# Design review: a nanobody against fimbrial protein SthA

The target is fimbrial protein SthA from Enterobacteriaceae.

Target sequence: MKVNLLNGSVVVLLASLGSVTQATAANNEVTFVGSVLDTACTVTVNNGQSTVELGGTLKSDLAAQGDTGAPKTFSILLSGCPTDGPTAAYIKFSGETDGNNTYFKNTATSSAATNVAVLIKQGEHTVEVNDGNAAIMLPSAGGDVNVDYTAQLVATATGATKGAVSSTLTYNVSYQ

Starting nanobody, numbered sequentially along the chain: EVQLVESGGGLVQAGGSLRLSCVASGITLDGNVLAWYRQPPGNERDWVATILYDETRYADSVKGRFTVSRDNAKNTLYLQMNSLEPEDTATYYCWDLRYEIWGQGTLVTVSS

Predicted structure:
Amino acid sequence: MKVNLLNGSVVVLLASLGSVTQATAANNEVTFVGSVLDTACTVTVNNGQSTVELGGTLKSDLAAQGDTGAPKTFSILLSGCPTDGPTAAYIKFSGETDGNNTYFKNTATSSAATNVAVLIKQGEHTVEVNDGNAAIMLPSAGGDVNVDYTAQLVATATGATKGAVSSTLTYNVSYQ
Amino acid sequence: EVQLVESGGGLVQAGGSLRLSCVASGITLDGNVLAWYRQPPGNERDWVATILYDETRYADSVKGRFTVSRDNAKNTLYLQMNSLEPEDTATYYCWDLRYEIWGQGTLVTVSS
């Protein structure tokens, strides 16, 4: 029997001890898991809302490279964390970069602002694009932890222009 | 090469103080969960303190006597140890949780 091994499966052996053995990969499913923990937290970003609205920022507030607009807070809730689980969660925000991995690129396609990107912070810590350096220390007694982030417009060069700003991020959580 | 290097250990009388340093190279400590551990002679490595940003946690045996801190500009983790007791005698290690690396350790001996 030729059986693909894409699944975790139970092999049924012959009850008779003749020389014939059939290996069956019942349920031939392979689950790709980088790390299997006894338990993991449930992750809720921005109270389940998919969009963070940054509001308007005056062009004059973005005159020089590194100038920022008003920060807008969003949160990540880790709920149901185990009592004997991992010490920390590492959150990797992924997206397109603007020049380096400090800023999330403006990917607006219509009437886009130029020389403007999105900066994300956790407190004073800059959250880098495609880097899992946004750590959250999990509660030692288990339960829930809520972590606030800020997002804001940032000038990537002198001469930011008016226009739309949009950036699409994905996130992955790993536990250690 | 990624390294953590501890220093500041030595011999001190009971009731004294020491400040340990852990300098990182090849990695940036900012944003990582950092910890101090200690290994008393003939014993297993015990957790001492943990820091992430301004959030700190301490083992009960050191609360009120030890303070963990960091200086991101120097890429350095510190452990200020006050009111030392002979039971604090150990090799002290710093630990970076994200990279799962240890330093080589620094010996602290507290004499009575």
């Amino acid at each position: 029997m030729k059986v693909n091994l894409l699944n975790g499966s139970v092999v049924v052996l012959l009850a008779s001890l003749g020389s014939v053995t059939q290996a069956t990969a019942a349920n031939n499913e392979v689950t790709f898991v980088g790390s299997v923990l006894d338990t993991a937290c449930t992750v809720t970003v921005n109270n389940g809302q998919s969009t963070v609205e940054l509001g308007g920022t005056l062009k004059s507030d973005l005159a020089a490279q590194g100038d920022t607009g008003a920060p807008k807070t969003f949160s990540i809730l880790l709920s149901g964390c185990p009592t004997d689980g991992p010490t920390a969660a590492y959150i990797k925000f992924s997206g397109e970069t603007d020049g380096n991995n400090t800023y999330f690129k403006n990917t607006a396609t219509s009437s886009a602002a130029t020389n403007v990107a999105v900066l994300i912070k956790q407190g004073e810590h800059t959250v880098e694009v495609n880097d899992g350096n946004a750590a959250i220390m999990l509660p030692s007694a288990g339960g829930d932890v809520n972590v606030d982030y800020t997002a804001q417009l940032v000038a990537t060069a002198t001469g930011a222009t008016k226009g739309a700003v949009s950036s699409t991020l994905t996130y992955n959580v790993s536990y250690q | 090469e990624v390294q953590l290097v501890e220093s500041g250990g030595g011999l001190v009388q009971a009731g004294g103080s020491l400040r340990l340093s852990c300098v990182a190279s090849g990695i940036t400590l900012d944003g990582n969960v950092l910890a101090w551990y200690r290994q008393p002679p003939g014993n297993e490595r015990d957790w001492v303190a943990t820091i992430l940003y301004d959030e700190t946690r301490y083992a009960d045996s050191v609360k009120g006597r030890f303070t963990v801190s960091r200086d991101n500009a120097k890429n350095t983790l510190y452990l200020q140890m006050n009111s030392l007791e002979p039971e604090d005698t150990a090799t002290y290690y710093c630990w970076d949780l994200r990279y799962e690396i240890w330093g080589q350790g620094t010996l602290v001996t507290v004499s009575s």

Nothing here is measured in a lab: every structure is a prediction, and every effect is judged from the computed interface.

## The binder's CDR2 and CDR3 loops

The first mutant is R98→K in the binder's CDR3. The starting design, which is the first incumbent, has no reliable placement on the target, so R98 has no partners to name. Note: R98→K is expected to leave the complex with the target essentially unchanged. The mutant's placement is also uncertain. Lysine keeps a long, positively charged side chain, which may be why little changes, and the incumbent stays.

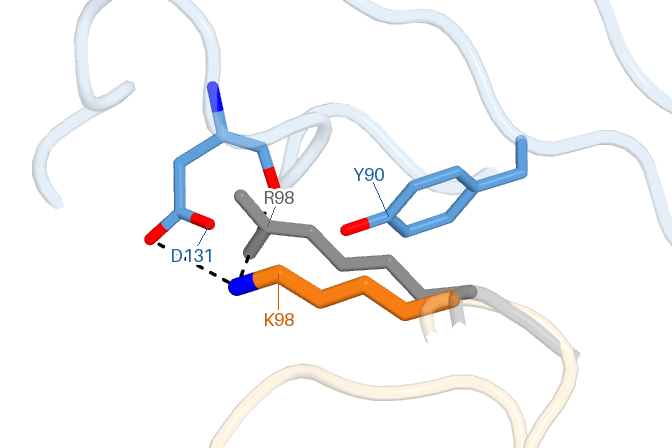
R98→K near target Y90 and D131, with the old side chain in gray, the new one in orange and target residues in blue. Throughout, dashed lines are the polar contacts of just the one model drawn; the text counts only contacts that most of the models share.

Y53→S replaces a large aromatic residue in CDR2, its contacts unknown, with a small polar one. Flag on Y53→S: possible loss of predicted affinity. No trustworthy binding mode emerges, so it is only a guess that the ring supplies useful surface.

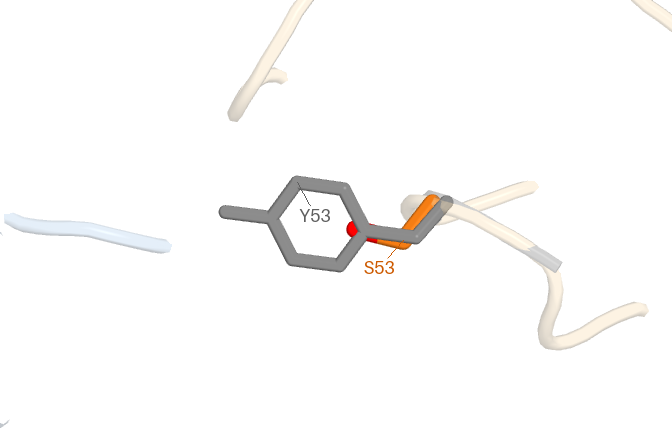
Y53→S, with no target residue close enough to be drawn.

R98→S shortens the CDR3 arginine, still without assignable partners, and removes its charge. Honestly, the R98→S mutant looks like a step backward in the prediction. There are no dependable contacts to explain it, though the contrast with lysine suggests that length, positive charge or both are useful here.

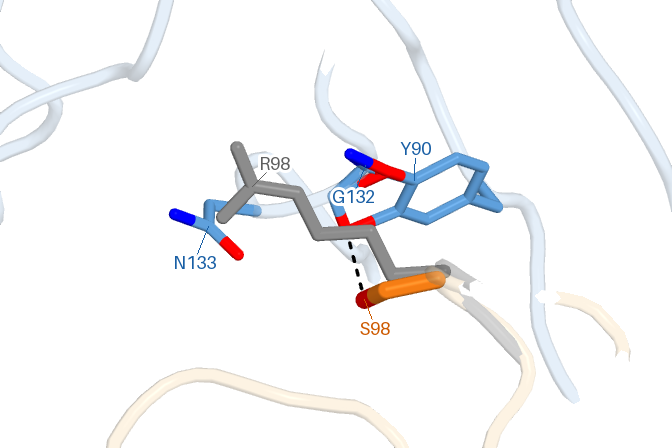
R98→S, shown with target Y90, G132 and N133.

T50→V trades a hydroxyl for a methyl at a CDR2 position whose neighbors on the target are unknown. Bottom line on T50→V: poorer predicted binding. The docking remains unresolved. Valine and threonine are close in size and shape, so the hydroxyl may matter, either to the target or to the nanobody's own structure.

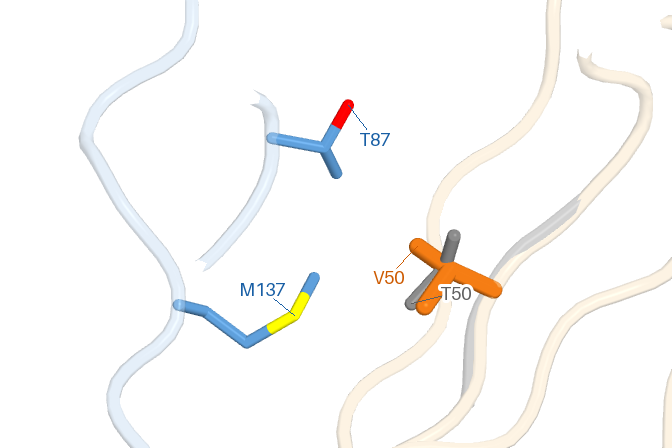
T50→V, shown with target T87 and M137.

L52→Y puts a larger, hydroxyl-bearing ring in place of a CDR2 leucine with no established contacts. L52→Y is expected to weaken the complex with the target. This mutant cannot be placed reliably either. Added bulk or polarity could be responsible, but the structure cannot say.

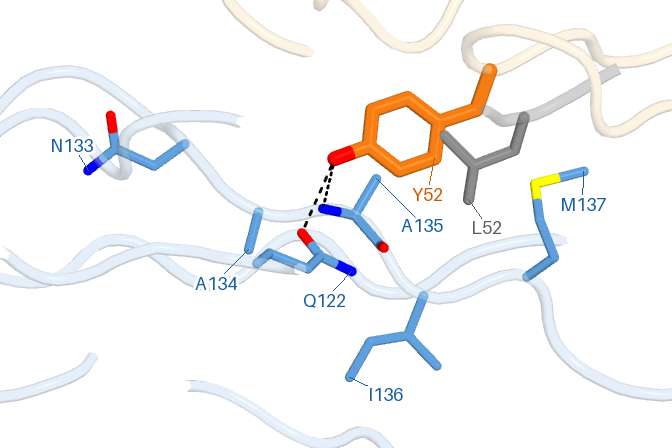
L52→Y, shown with target Q122 and N133 through M137.

T50→W installs the largest side chain where the incumbent has a small threonine, its partners still undefined. Flag on T50→W: a possible drop in computed affinity. Again there is no dependable interface to inspect. With both valine and tryptophan falling short, position 50 seems to prefer some polarity over a more hydrophobic side chain.

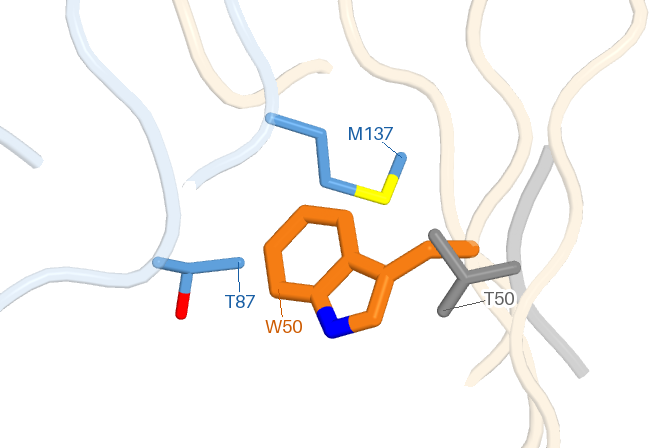
T50→W, shown with target T87 and M137.

Y53→F removes only the hydroxyl from the CDR2 tyrosine, which has no assigned contacts. Honestly, the Y53→F mutant looks like an improvement in the model. The nanobody now has a credible position on the target, with F53 resting against target Q122 and H125. Taken with the serine result, this suggests that the ring is useful while the hydroxyl is a burden, perhaps because it must shed water without finding a partner. This mutant becomes the incumbent.

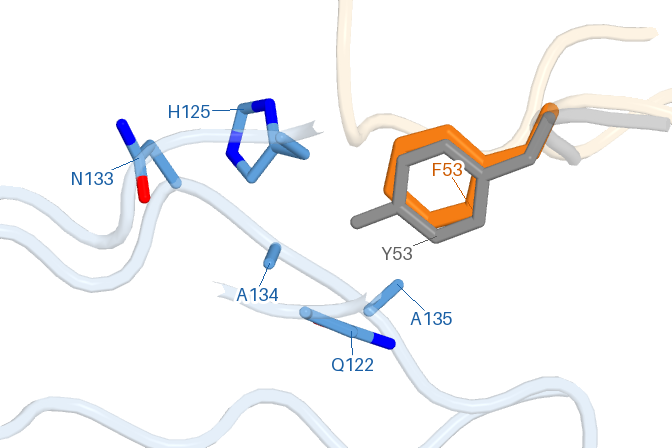
Y53→F, shown with target Q122, H125 and N133 through A135.

L52→N puts a polar amide in place of a leucine that, in the incumbent, lies against target A135, I136 and M137. Bottom line on L52→N: much poorer predicted binding. The complex loses its well-defined arrangement. Asparagine probably cannot cover this nonpolar stretch of strand as leucine does. Since tyrosine also does worse, albeit in the starting design, a medium-sized aliphatic side chain seems the best match.

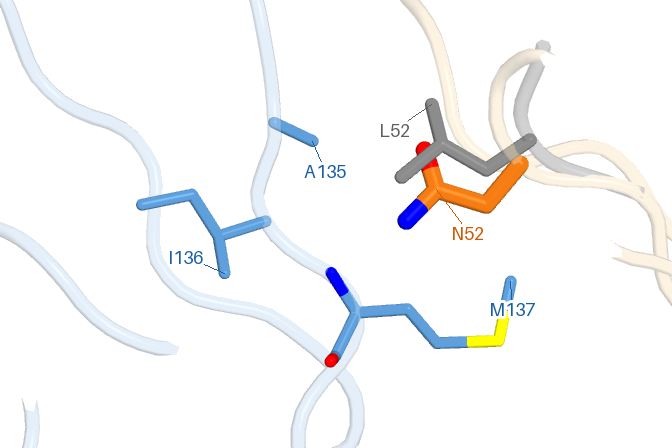
L52→N, shown with target A135, I136 and M137.

## CDR1 and CDR3 around target Y90

L97→Q alters a CDR3 leucine that sits against target T87 and Q176 and hydrogen-bonds to Q176 through its backbone. Note: L97→Q is expected to weaken the complex. The mutant's placement is too uncertain to read new contacts. A flexible polar chain may give up leucine's packing without settling into a hydrogen bond that repays it.

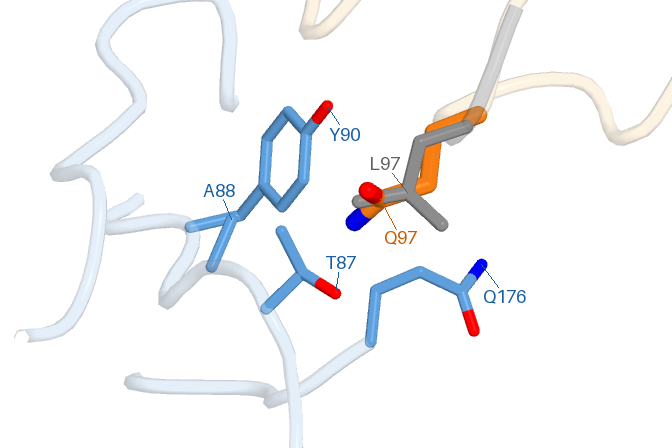
L97→Q, shown with target T87, A88, Y90 and Q176.

V33→I adds one carbon to a CDR1 valine that only grazes target A88, Y90 and A135. Flag on V33→I: possible loss of modelled affinity. The binding mode becomes uncertain, so contacts do not explain why so small an addition hurts. The incumbent still carries Y53→F alone.

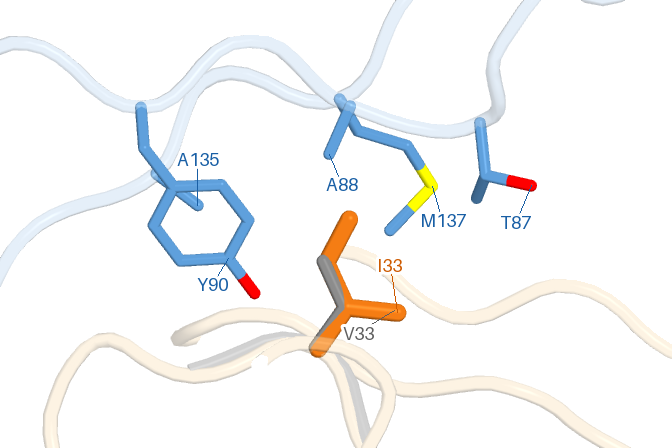
V33→I, shown with target T87, A88, Y90, A135 and M137.

N32→R brings a long, positive side chain to a CDR1 position in light contact with target Y90 and N133. The N32→R mutant looks like an improvement in predicted binding. R32 itself only brushes target N133, and the larger shifts occur at binder R98. That arginine gains hydrogen bonds to target N133 and Q176, while giving up a salt bridge with D131, contact with G132 and a bond from its own backbone to Y90. The benefit may therefore be indirect, through the way CDR3 is seated. N32→R joins Y53→F in the incumbent.

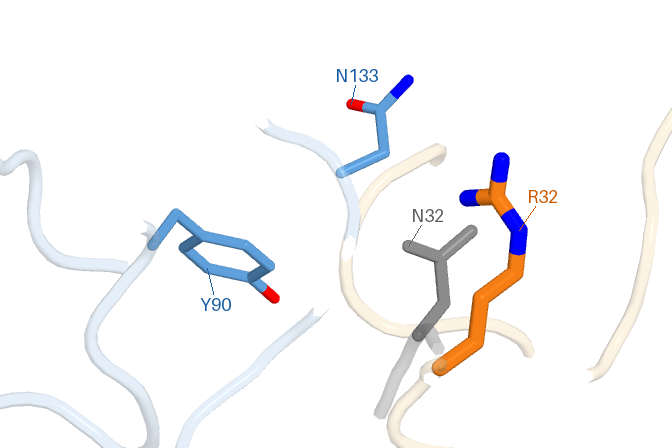
N32→R, shown with target Y90 and N133.

V33→I is now made next to R32, where the valine lightly touches target A88 and A135. Bottom line on V33→I in this background: poorer computed binding. I33 makes fuller contact with target A88 and A135 and reaches M137, but binder R98 loses its hydrogen bond to target Q176. The local packing may come at the expense of CDR3's fit, and the valine stays.

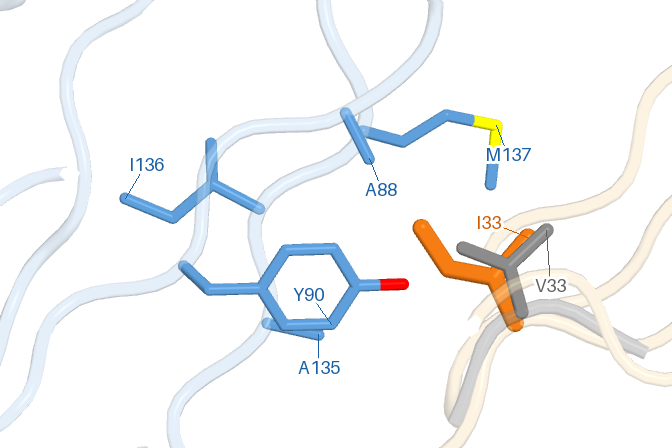
V33→I, shown with target A88, Y90, A135, I136 and M137.

L97→H places a compact polar ring where leucine leans on target T87 and Q176, its backbone bonded to the latter. L97→H is expected to strengthen the complex with the target considerably. H97 keeps those contacts, and it also lies against target Y90 and hydrogen-bonds to it. Elsewhere, a bond between the backbones of binder G31 and target A135 is lost. Histidine probably succeeds where glutamine does not because its rigid ring offers packing surface while holding a nitrogen in position for bonding. The incumbent now carries N32→R, Y53→F and L97→H.

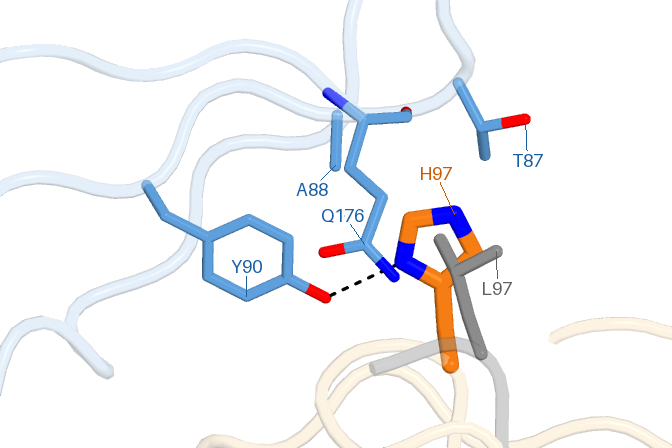
L97→H, shown with target T87, A88, Y90 and Q176.

V33→I is made with H97 in place, the valine now skimming target A88, Y90, A135 and M137. Flag on V33→I here: possible gain in predicted affinity. I33 settles against target A135 and M137, and binder H97 exchanges its packing against target T87 for a hydrogen bond. The change that hurts in both L97 backgrounds thus helps alongside H97, and it is carried forward. Plausibly, a more firmly anchored CDR3 lets the extra carbon fill space without disturbing binder R98.

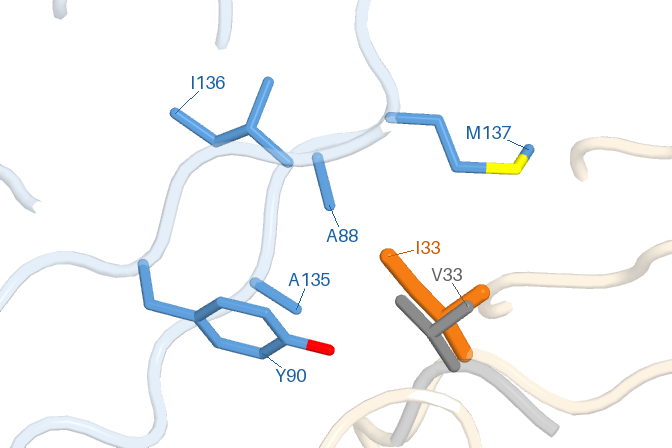
V33→I among target A88, Y90 and A135 through M137.

## CDR2 and CDR1 along target H125 to L138

R57→S shortens a CDR2 arginine that lies along target M137 and hydrogen-bonds to the backbone of target L138. Honestly, the R57→S mutant looks like a long step backward in the prediction. S57 has no consistent contact with the target. Binder T50 and E55 also come away from target M137, and binder L52 from target I136. Binder G31, R32 and H97 gain contacts with target A135, N133 and T87 respectively, but these do not compensate. The arginine's reach appears to hold this whole side of CDR2 against the strand.

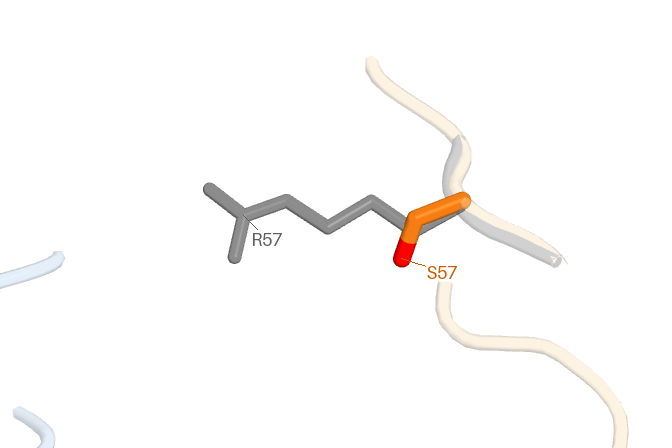
R57→S, with no target residue near enough to be drawn.

G31→I adds a branched side chain to a CDR1 glycine in glancing contact with target H125, N133 and A135. Bottom line on G31→I: much poorer modelled binding. I31 rests against target H125, and the contacts alone do not explain so large a loss. Glycine may permit a close approach or a backbone turn that isoleucine cannot accommodate.

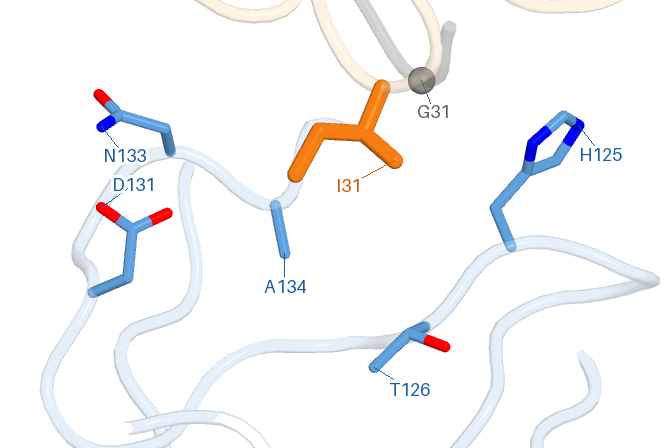
G31→I, shown with target H125, T126, D131, N133 and A134.

## CDR3 at target Y90 and Q176

R98→P replaces an arginine that now lies against target Y90 and hydrogen-bonds to N133, Q176 and the backbone of G132, while its own backbone bonds to Y90 and Q176. Note: R98→P is expected to weaken the complex severely. The nanobody can no longer be placed with confidence. Proline lacks the long, charged side chain, has no backbone NH to donate and restricts the loop's shape. Any of these could contribute, and the first also fits the lysine and serine results.

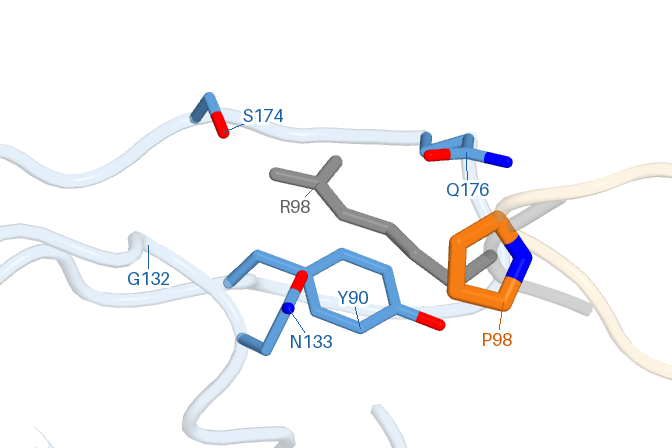
R98→P, shown with target Y90, G132, N133, S174 and Q176.

H97→F substitutes a slightly larger, nonpolar ring for a histidine that sits against target Y90 and Q176 and hydrogen-bonds with T87, Y90 and Q176. Flag on H97→F: a possible large loss of predicted affinity. No reliable binding mode remains. Phenylalanine has no ring nitrogens for those side-chain bonds, so aromatic character alone seems insufficient. The leucine, glutamine and phenylalanine results together suggest that this site needs compact packing and polarity in the same residue.

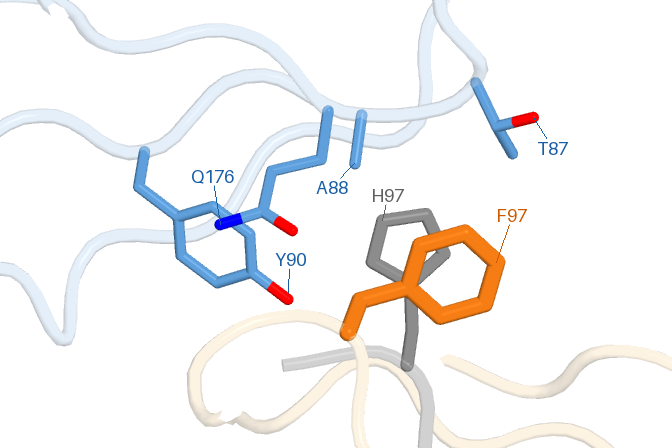
H97→F, shown with target T87, A88, Y90 and Q176.

## The whole interface

The best design carries N32→R, V33→I, Y53→F and L97→H. It is predicted to bind far better than the starting nanobody, and its interface is modelled with confidence.

Final sequence: EVQLVESGGGLVQAGGSLRLSCVASGITLDGRILAWYRQPPGNERDWVATILFDETRYADSVKGRFTVSRDNAKNTLYLQMNSLEPEDTATYYCWDHRYEIWGQGTLVTVSS

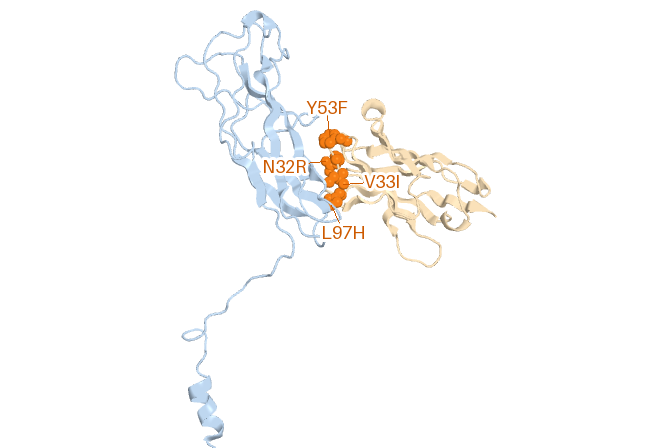
The final complex, with the target in pale blue, the binder in pale orange and the side chains that differ from the start as orange spheres.

The predictions favor a binder that combines a polar CDR3 anchor with close packing along the target's nonpolar strand. At target T87, Y90 and Q176, they favor histidine at binder position 97, a small ring that can both pack and hydrogen-bond. Position 98 wants a long, positive side chain able to reach target G132 and N133, with a backbone free to bond. Lysine matches arginine there in the starting design but is untested in the final interface. Binder E100 adds a hydrogen bond to target Q176, though no mutant probes its importance.

Along target A135 to M137, the predictions favor aliphatic binder residues: leucine at 52 and, once H97 is present, isoleucine at 33. Binder T50, E55 and R57 gather around target M137, with threonine preferred at 50 and arginine at 57 reaching the target's L138 backbone. At target Q122 and H125, they favor a plain phenyl ring at binder position 53, with the untested binder D30 also bonding to H125. Arginine is preferred to asparagine at binder position 32, possibly for its effect on CDR3.

The predictions argue most strongly against proline at binder position 98, phenylalanine at 97, a small polar residue at 52, a short side chain at 57 and branched bulk at 31. They also disfavor serine at 53 or 98, tyrosine at 52, glutamine at 97, and valine or tryptophan at 50. Extra packing at position 33 is favored only with the histidine anchor in place, so a change that falls short early can be worth revisiting once its neighbors differ.